# Side-chain replacements in an antibody Fv against nitrogen regulatory protein P-II 1

This site on nitrogen regulatory protein P-II 1 poses a problem of mixed chemistry. It consists largely of loops rich in lysine and arginine, with polar and hydrophobic groups interspersed, so a binder must compensate for the water it strips from any charge it covers. All structures and binding effects described here are inferred by computation, not observed in experiments.

Target sequence: MKKIDAIIKPFKLDDVREALAEVGITGMTVTEVKGFGRQKGHTELYRGAEYMVDFLPKVKIEIVVPDDIVDTCVDTIIRTAQTGKIGDGKIFVFDVARVIRIRTGEEDDAAI

Starting Fv: VH: QVQLVQSGAEVKKPGASVKVSCKASGYTFTDYYMNWMRQAPGQGLEWMGWIDSRRGFTTYADKFQGRVTFTLDTSISTAYMELSRLRSDDTAVYYCARTDMLDTDPIGAFDIWGQGTLVTVSS VL: DVVMTQSPLSLPVTLGQPASISCRSSQSLSDSGEVIELHWYLQKPGQSPQLLIYLVSNRFSGVPDRFSGSGSGTDFTLKISRVEAEDVGVYYCMQGLGDTDTFGQGTKLEIK

Predicted starting complex, target first:
Amino acid sequence: MKKIDAIIKPFKLDDVREALAEVGITGMTVTEVKGFGRQKGHTELYRGAEYMVDFLPKVKIEIVVPDDIVDTCVDTIIRTAQTGKIGDGKIFVFDVARVIRIRTGEEDDAAI
Amino acid sequence: QVQLVQSGAEVKKPGASVKVSCKASGYTFTDYYMNWMRQAPGQGLEWMGWIDSRRGFTTYADKFQGRVTFTLDTSISTAYMELSRLRSDDTAVYYCARTDMLDTDPIGAFDIWGQGTLVTVSS
Amino acid sequence: DVVMTQSPLSLPVTLGQPASISCRSSQSLSDSGEVIELHWYLQKPGQSPQLLIYLVSNRFSGVPDRFSGSGSGTDFTLKISRVEAEDVGVYYCMQGLGDTDTFGQGTKLEIK
């Protein structure tokens, strides 16, 4: 079991959701977040402009998947979310010890 | 030295396909996206799309979607652009150019260009 | 797609005099708060394009300091403080908002 967190540009959300559905991912959690990254390295900032550049709207997608489809999901997210521009985001892959569906008590692969 | 060397000029008939190669040297091929542009005679530059040299994922400009295919051979550090169903208005010089994937300067820009490949489409 | 409009399209300049090239985008390139992906290229007669300025105002390695870039929002400018014979060619701006790149039409600089 792996949890995949993908932080992506907001305008890519619908495309990524659709592409993940095509590879069998039907459940996901989406959070609106703000990100800060390497954009600062190329900007000379005045006080007002600094805070507008520091944090930018992003979307975090969270999915939990069986080990054997992790690479497929990662490749799907990259293919769909990447623009080749600064701020494309990052994917984090985590080990998940247990998954438990609240309604039924189903565990692990059965819960996803 | 860092360079992109493209295949030679081609003459094609309408309806044919052309495949242009772009061989990279002097740098780690999988650290850069490969972009393709074209320039019709006497006209400006037009972006055709790019390929992720690490995973082979592609983005095509809408105008070329369905007619253009980008591919790679990473064992020889070479990118390819194939344009099908050629028309006379596809006559142009075709360029490859790289963009950094590692967020190093010059970020987002095309710092190295191939020499160009003239493709002539004539009946 | 974002449309980039350059002016002038033809720029005859006396040797040693300043030159200024304008580039306007159909949408703001700075509204996202991300780094402004606006670049300038020179295509000398019979040559491939070469990078001059990246991210609005940064000179590429080896580019003389008589070249400078500025702008924000929809309006961008390339300036040459003193035109030299080697500056002859066609100048292009390029934007990278979203997942597409768009060039301006080009400005042909020539010595009169």

Numbering is sequential along each chain and follows no antibody scheme. Each mutant is made from and compared with the current lead, initially the starting Fv.

## CDR-H2 and CDR-L3

Heavy-chain W50Q leaves computed binding about the same. Trp50 lies against target Gln82 and Thr83, whereas glutamine hydrogen-bonds to the Thr83 backbone. Heavy-chain Asp52 and Phe57 gain packing with target Gln82, and heavy-chain Ile107 with target Arg38. These gains may offset the loss of the indole ring. The replacement is not kept.

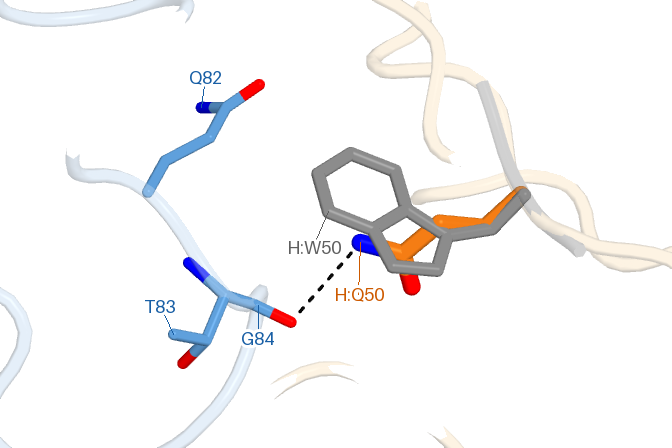
Heavy-chain W50Q, with the old side chain in gray, the new one in orange, and target Gln82, Thr83 and Gly84 in blue. Only one of the repeated predictions is pictured each time, with dashes for its possible hydrogen bonds; the description keeps to bonds found in a majority of the models.

Light-chain D99L is predicted to impair binding severely. Asp99 forms a salt bridge with target Lys12, and with leucine there the calculation finds no reliable placement for the Fv. A plausible cause is that the lysine loses its countercharge and faces hydrocarbon instead. Aspartate stays.

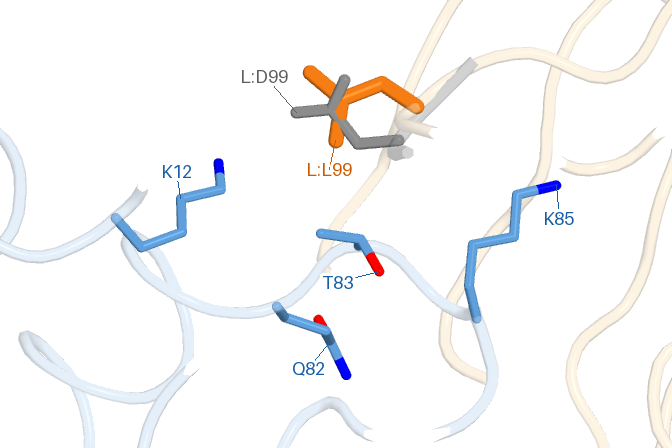
Light-chain D99L with target Lys12, Gln82, Thr83 and Lys85.

Light-chain G98Q performs on a par with the current lead in silico. Glutamine reaches target Phe11, but the backbone hydrogen bonds from light-chain positions 96 and 98 to target Lys85 disappear. Heavy-chain Asp103 gains a salt bridge to target Arg38, and light-chain Asp99 rests against target Lys12. The exchange appears even, and glycine is retained.

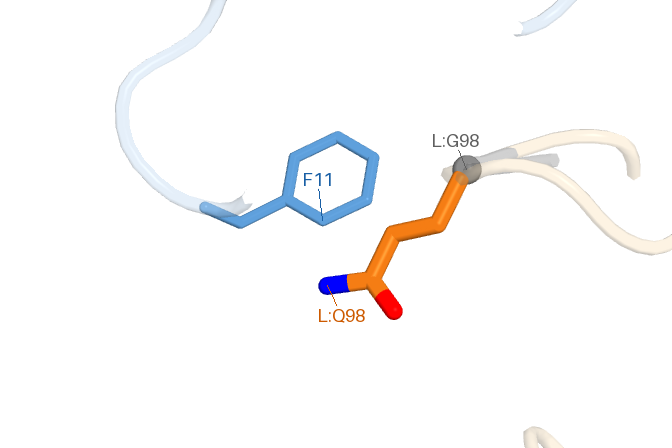
Light-chain G98Q with target Phe11.

The heavy-chain R55Y mutant is predicted to bind more weakly. Arg55 pairs its charge with Asp75 and leans on Ile78, both in a target helix. Tyrosine offers a packing surface but no positive charge, which may explain the decline, although the mutant's pose is too uncertain to assign contacts. Arginine remains.

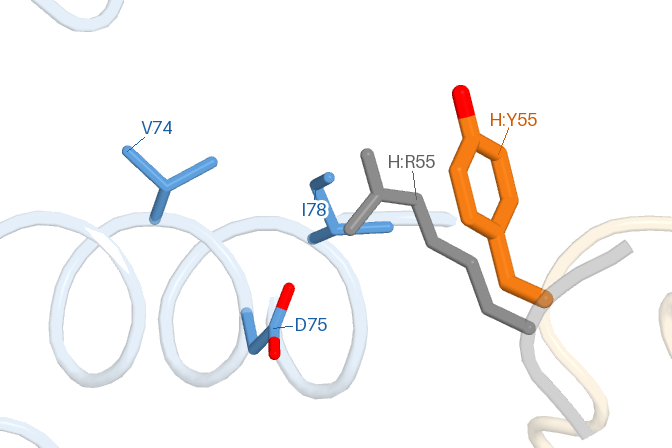
Heavy-chain R55Y with target Val74, Asp75 and Ile78.

## The target loop from Gln82 to Ile86

With heavy-chain G108A, computed binding goes up. Gly108 in CDR-H3 has no persistent target contact, while the alanine methyl meets target Ile86. Heavy-chain Trp50 also acquires a hydrogen bond to the backbone of target Thr83. Alanine probably helps bury the isoleucine and may also restrict the flexibility of CDR-H3. This mutant becomes the current lead.

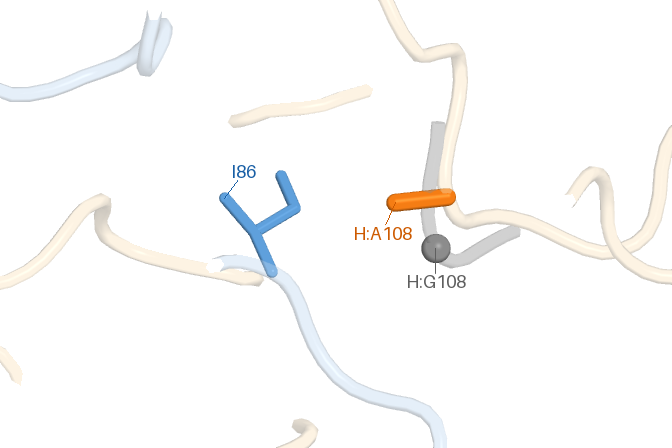
Heavy-chain G108A with target Ile86.

Light-chain D101N is neither favored nor disfavored by the calculation. The Asp101 salt bridge to target Lys85 gives way to a glancing contact, and light-chain Asn58 picks up target Lys40. The charge pair seems dispensable, perhaps because Lys85 has other light-chain partners. The current lead is unchanged.

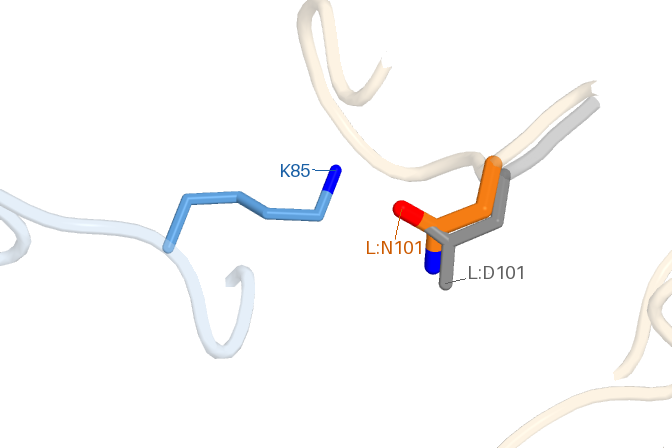
Light-chain D101N with target Lys85.

Heavy-chain W50Q, now made alongside Ala108, outperforms the current lead in silico. Glutamine preserves the hydrogen bond to the backbone of target Thr83 while giving up the ring's packing against Gln82, Thr83 and Gly84. The contacts alone do not account for the gain. Since the same replacement is neutral with Gly108, its effect depends on context, and the slimmer donor may let the target loop settle better against Ala108. Heavy-chain G108A + W50Q is carried forward.

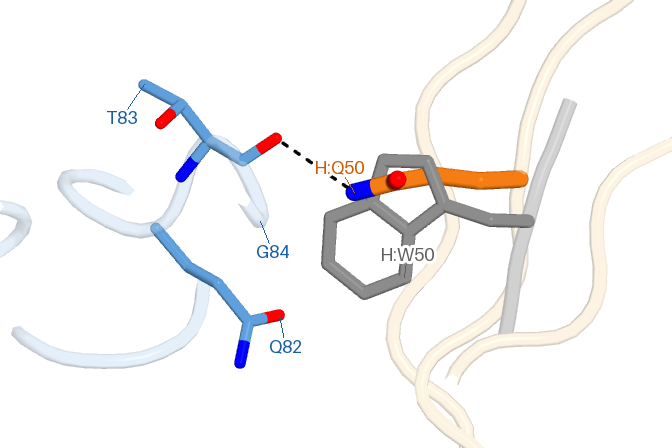
Heavy-chain W50Q with target Gln82, Thr83 and Gly84.

## CDR-L1 and CDR-L3

Light-chain E34A has little effect on predicted binding. Glu34 forms a salt bridge with target Lys9 and contacts Leu56, whereas alanine only grazes target Met52 and Leu56. The Fv shifts, and heavy-chain Tyr33 comes against target Gln82, possibly compensating for the lost pair. The replacement is set aside.

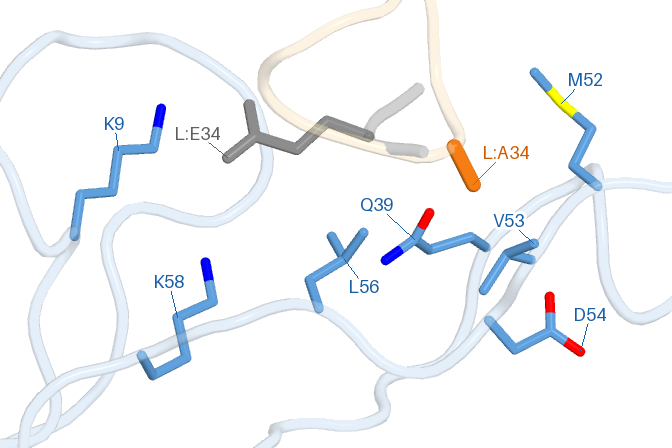
Light-chain E34A with target residues including Lys9, Met52, Leu56 and Lys58.

Computed binding holds level with light-chain S30L. Neither serine nor leucine engages the target consistently, so the added hydrophobic surface apparently finds no partner. Serine stays.

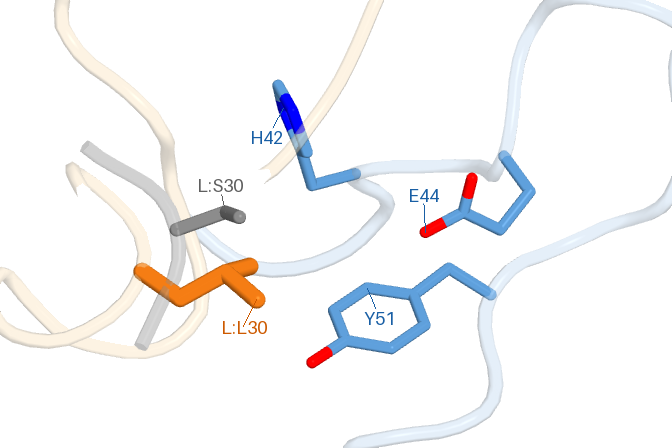
Light-chain S30L with target His42, Glu44 and Tyr51.

Light-chain G98Q, repeated on the current lead, is again neutral in silico. Glutamine lies against target Phe11 and this time keeps its backbone hydrogen bond to target Lys85. Light-chain Asp99 also reaches Phe11, but light-chain Gly96 loses its bond to Lys85. Reaching Phe11 thus brings no net predicted benefit in either background, and the replacement is not adopted.

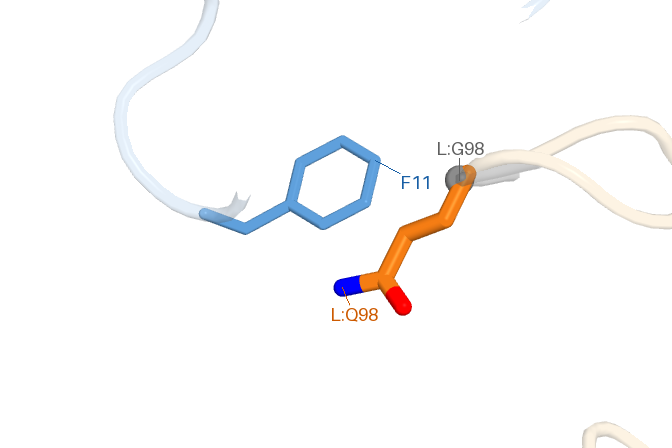
Light-chain G98Q with target Phe11.

The light-chain L29S mutant is predicted to bind more tightly. Position 29 makes no lasting target contact as either residue, and the differences lie elsewhere. Heavy-chain Tyr33 gains a hydrogen bond and packing with target Gln82, and heavy-chain Asp103 forms a salt bridge with target Lys90. Light-chain Glu34, Gly96 and Asp99 lose contacts with target Leu56, Lys85 and Thr83, respectively. The effect is presumably indirect, perhaps a change in CDR-L1 shape that reseats the Fv. Ser29 joins the current lead.

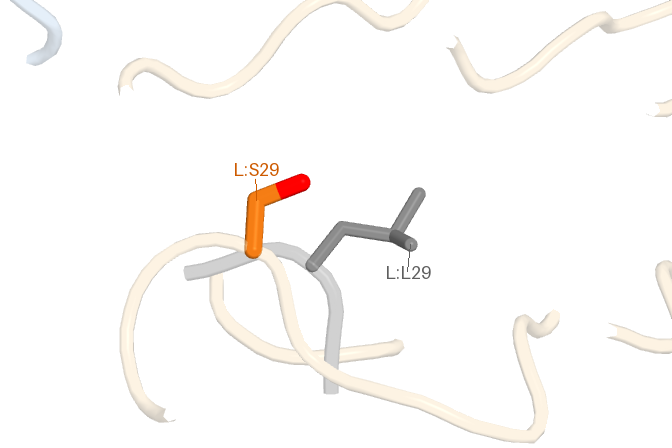
Light-chain L29S, with no target residue near enough to be drawn.

## The target helix and the loops around Arg38 and Ile86

Heavy-chain F57E underperforms in silico. Phe57 covers target Ile78 and Arg79, and glutamate keeps only the Arg79 contact, without forming a salt bridge. A new backbone hydrogen bond between heavy-chain Asp105 and target Arg38 does not make up the difference. This patch appears to suit a nonpolar ring better than a carboxylate, despite the arginine, and phenylalanine is kept.

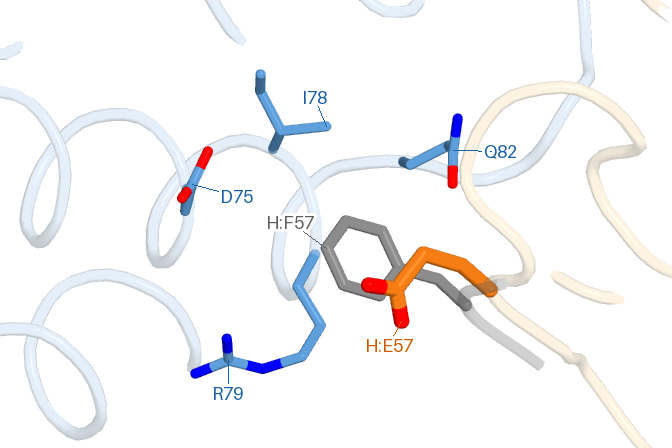
Heavy-chain F57E with target Asp75, Ile78, Arg79 and Gln82.

Light-chain V35T is predicted to bind about as well as the current lead. Both side chains sit against target Ile86. Threonine shares the size and branching of valine, which probably preserves the fit, and its hydroxyl adds no hydrogen bond to the target. Valine remains.

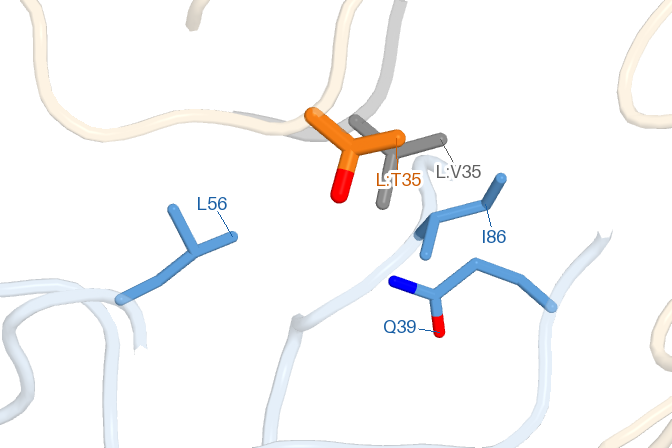
Light-chain V35T with target Gln39, Leu56 and Ile86.

The calculation is indifferent to heavy-chain T104S. Thr104 only brushes target Arg38, and serine loses even that, suggesting that the methyl group contributes little. The replacement is not carried forward.

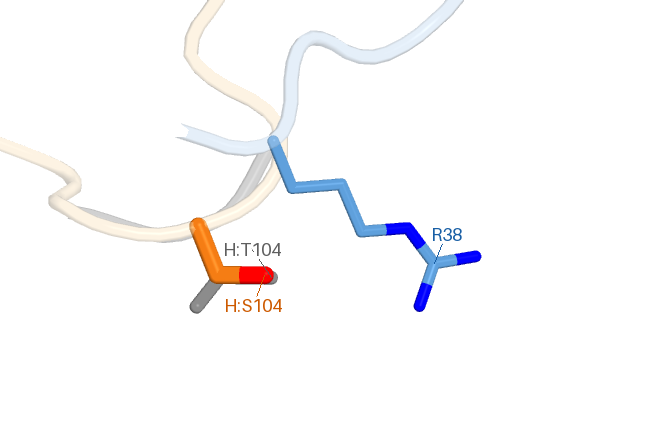
Heavy-chain T104S with target Arg38.

For light-chain S30D, computed binding is essentially unchanged. Aspartate, like serine and leucine at this position, finds no regular partner on the target, so the current lead stands.

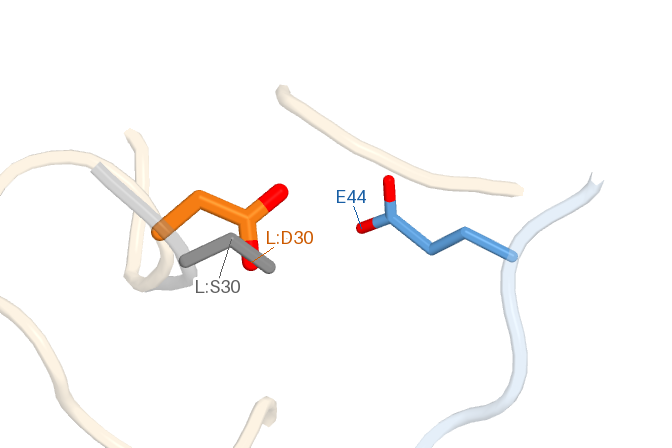
Light-chain S30D with target Glu44.

Heavy-chain D105Y roughly matches the current lead in silico. Aspartate skims target Arg38 and Lys40, and tyrosine skims only Arg38, while heavy-chain Asp103 gains a salt bridge to that arginine. The ring seems too loosely engaged to matter and is not kept.

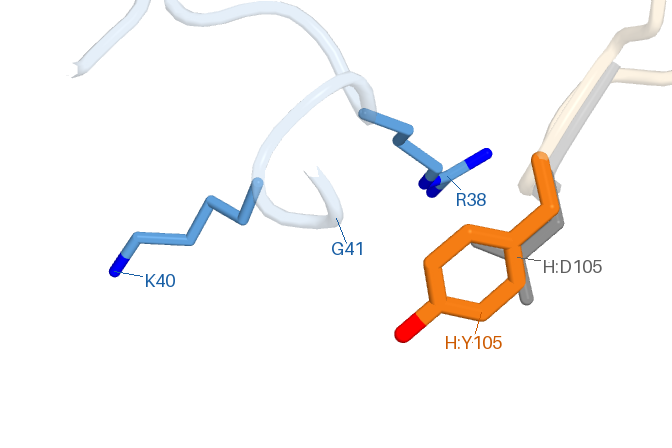
Heavy-chain D105Y with target Arg38, Lys40 and Gly41.

## The whole interface

The best design combines heavy-chain W50Q + G108A with light-chain L29S. It outperforms the starting Fv by a large margin in silico, and its interface is predicted with moderate confidence.

Final Fv: VH: QVQLVQSGAEVKKPGASVKVSCKASGYTFTDYYMNWMRQAPGQGLEWMGQIDSRRGFTTYADKFQGRVTFTLDTSISTAYMELSRLRSDDTAVYYCARTDMLDTDPIAAFDIWGQGTLVTVSS VL: DVVMTQSPLSLPVTLGQPASISCRSSQSSSDSGEVIELHWYLQKPGQSPQLLIYLVSNRFSGVPDRFSGSGSGTDFTLKISRVEAEDVGVYYCMQGLGDTDTFGQGTKLEIK

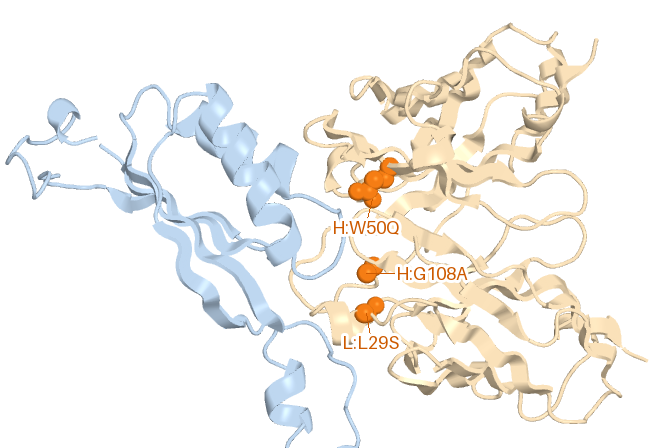
The final complex, with the target in pale blue, the binder in pale orange and the side chains that differ from the start as orange spheres.

The predictions favor a binder that encloses the target loop from Gln82 to Ile86. Its polar groups take hydrogen bonds, at Gln82 from heavy-chain Tyr33 and Asp52, at the Thr83 backbone from heavy-chain Gln50, and at Lys85 from the CDR-L3 backbone. Target Ile86 takes compact nonpolar neighbors, namely heavy-chain Pro106 and Ala108 and light-chain Val35 and Leu55, while light-chain Glu37 holds its backbone. Glutamine is preferred to tryptophan at heavy-chain position 50 only once Ala108 is present. Away from direct contact, serine is preferred to leucine at light-chain position 29.

Around this core, the calculation favors an acid at light-chain position 99 for target Lys12, a cation at heavy-chain position 55 for target Asp75, and a nonpolar ring at heavy-chain position 57 for target Ile78 and Arg79. The salt bridges of light-chain Glu34 and Asp101 can each be given up at little predicted cost, and the replacements tried at light-chain positions 30, 35 and 98 and heavy-chain positions 104 and 105 offer no clear computed gain. The predictions argue against trading the charge of light-chain Asp99 or heavy-chain Arg55 for uncharged bulk, and against placing a carboxylate on the hydrophobic patch of the target helix.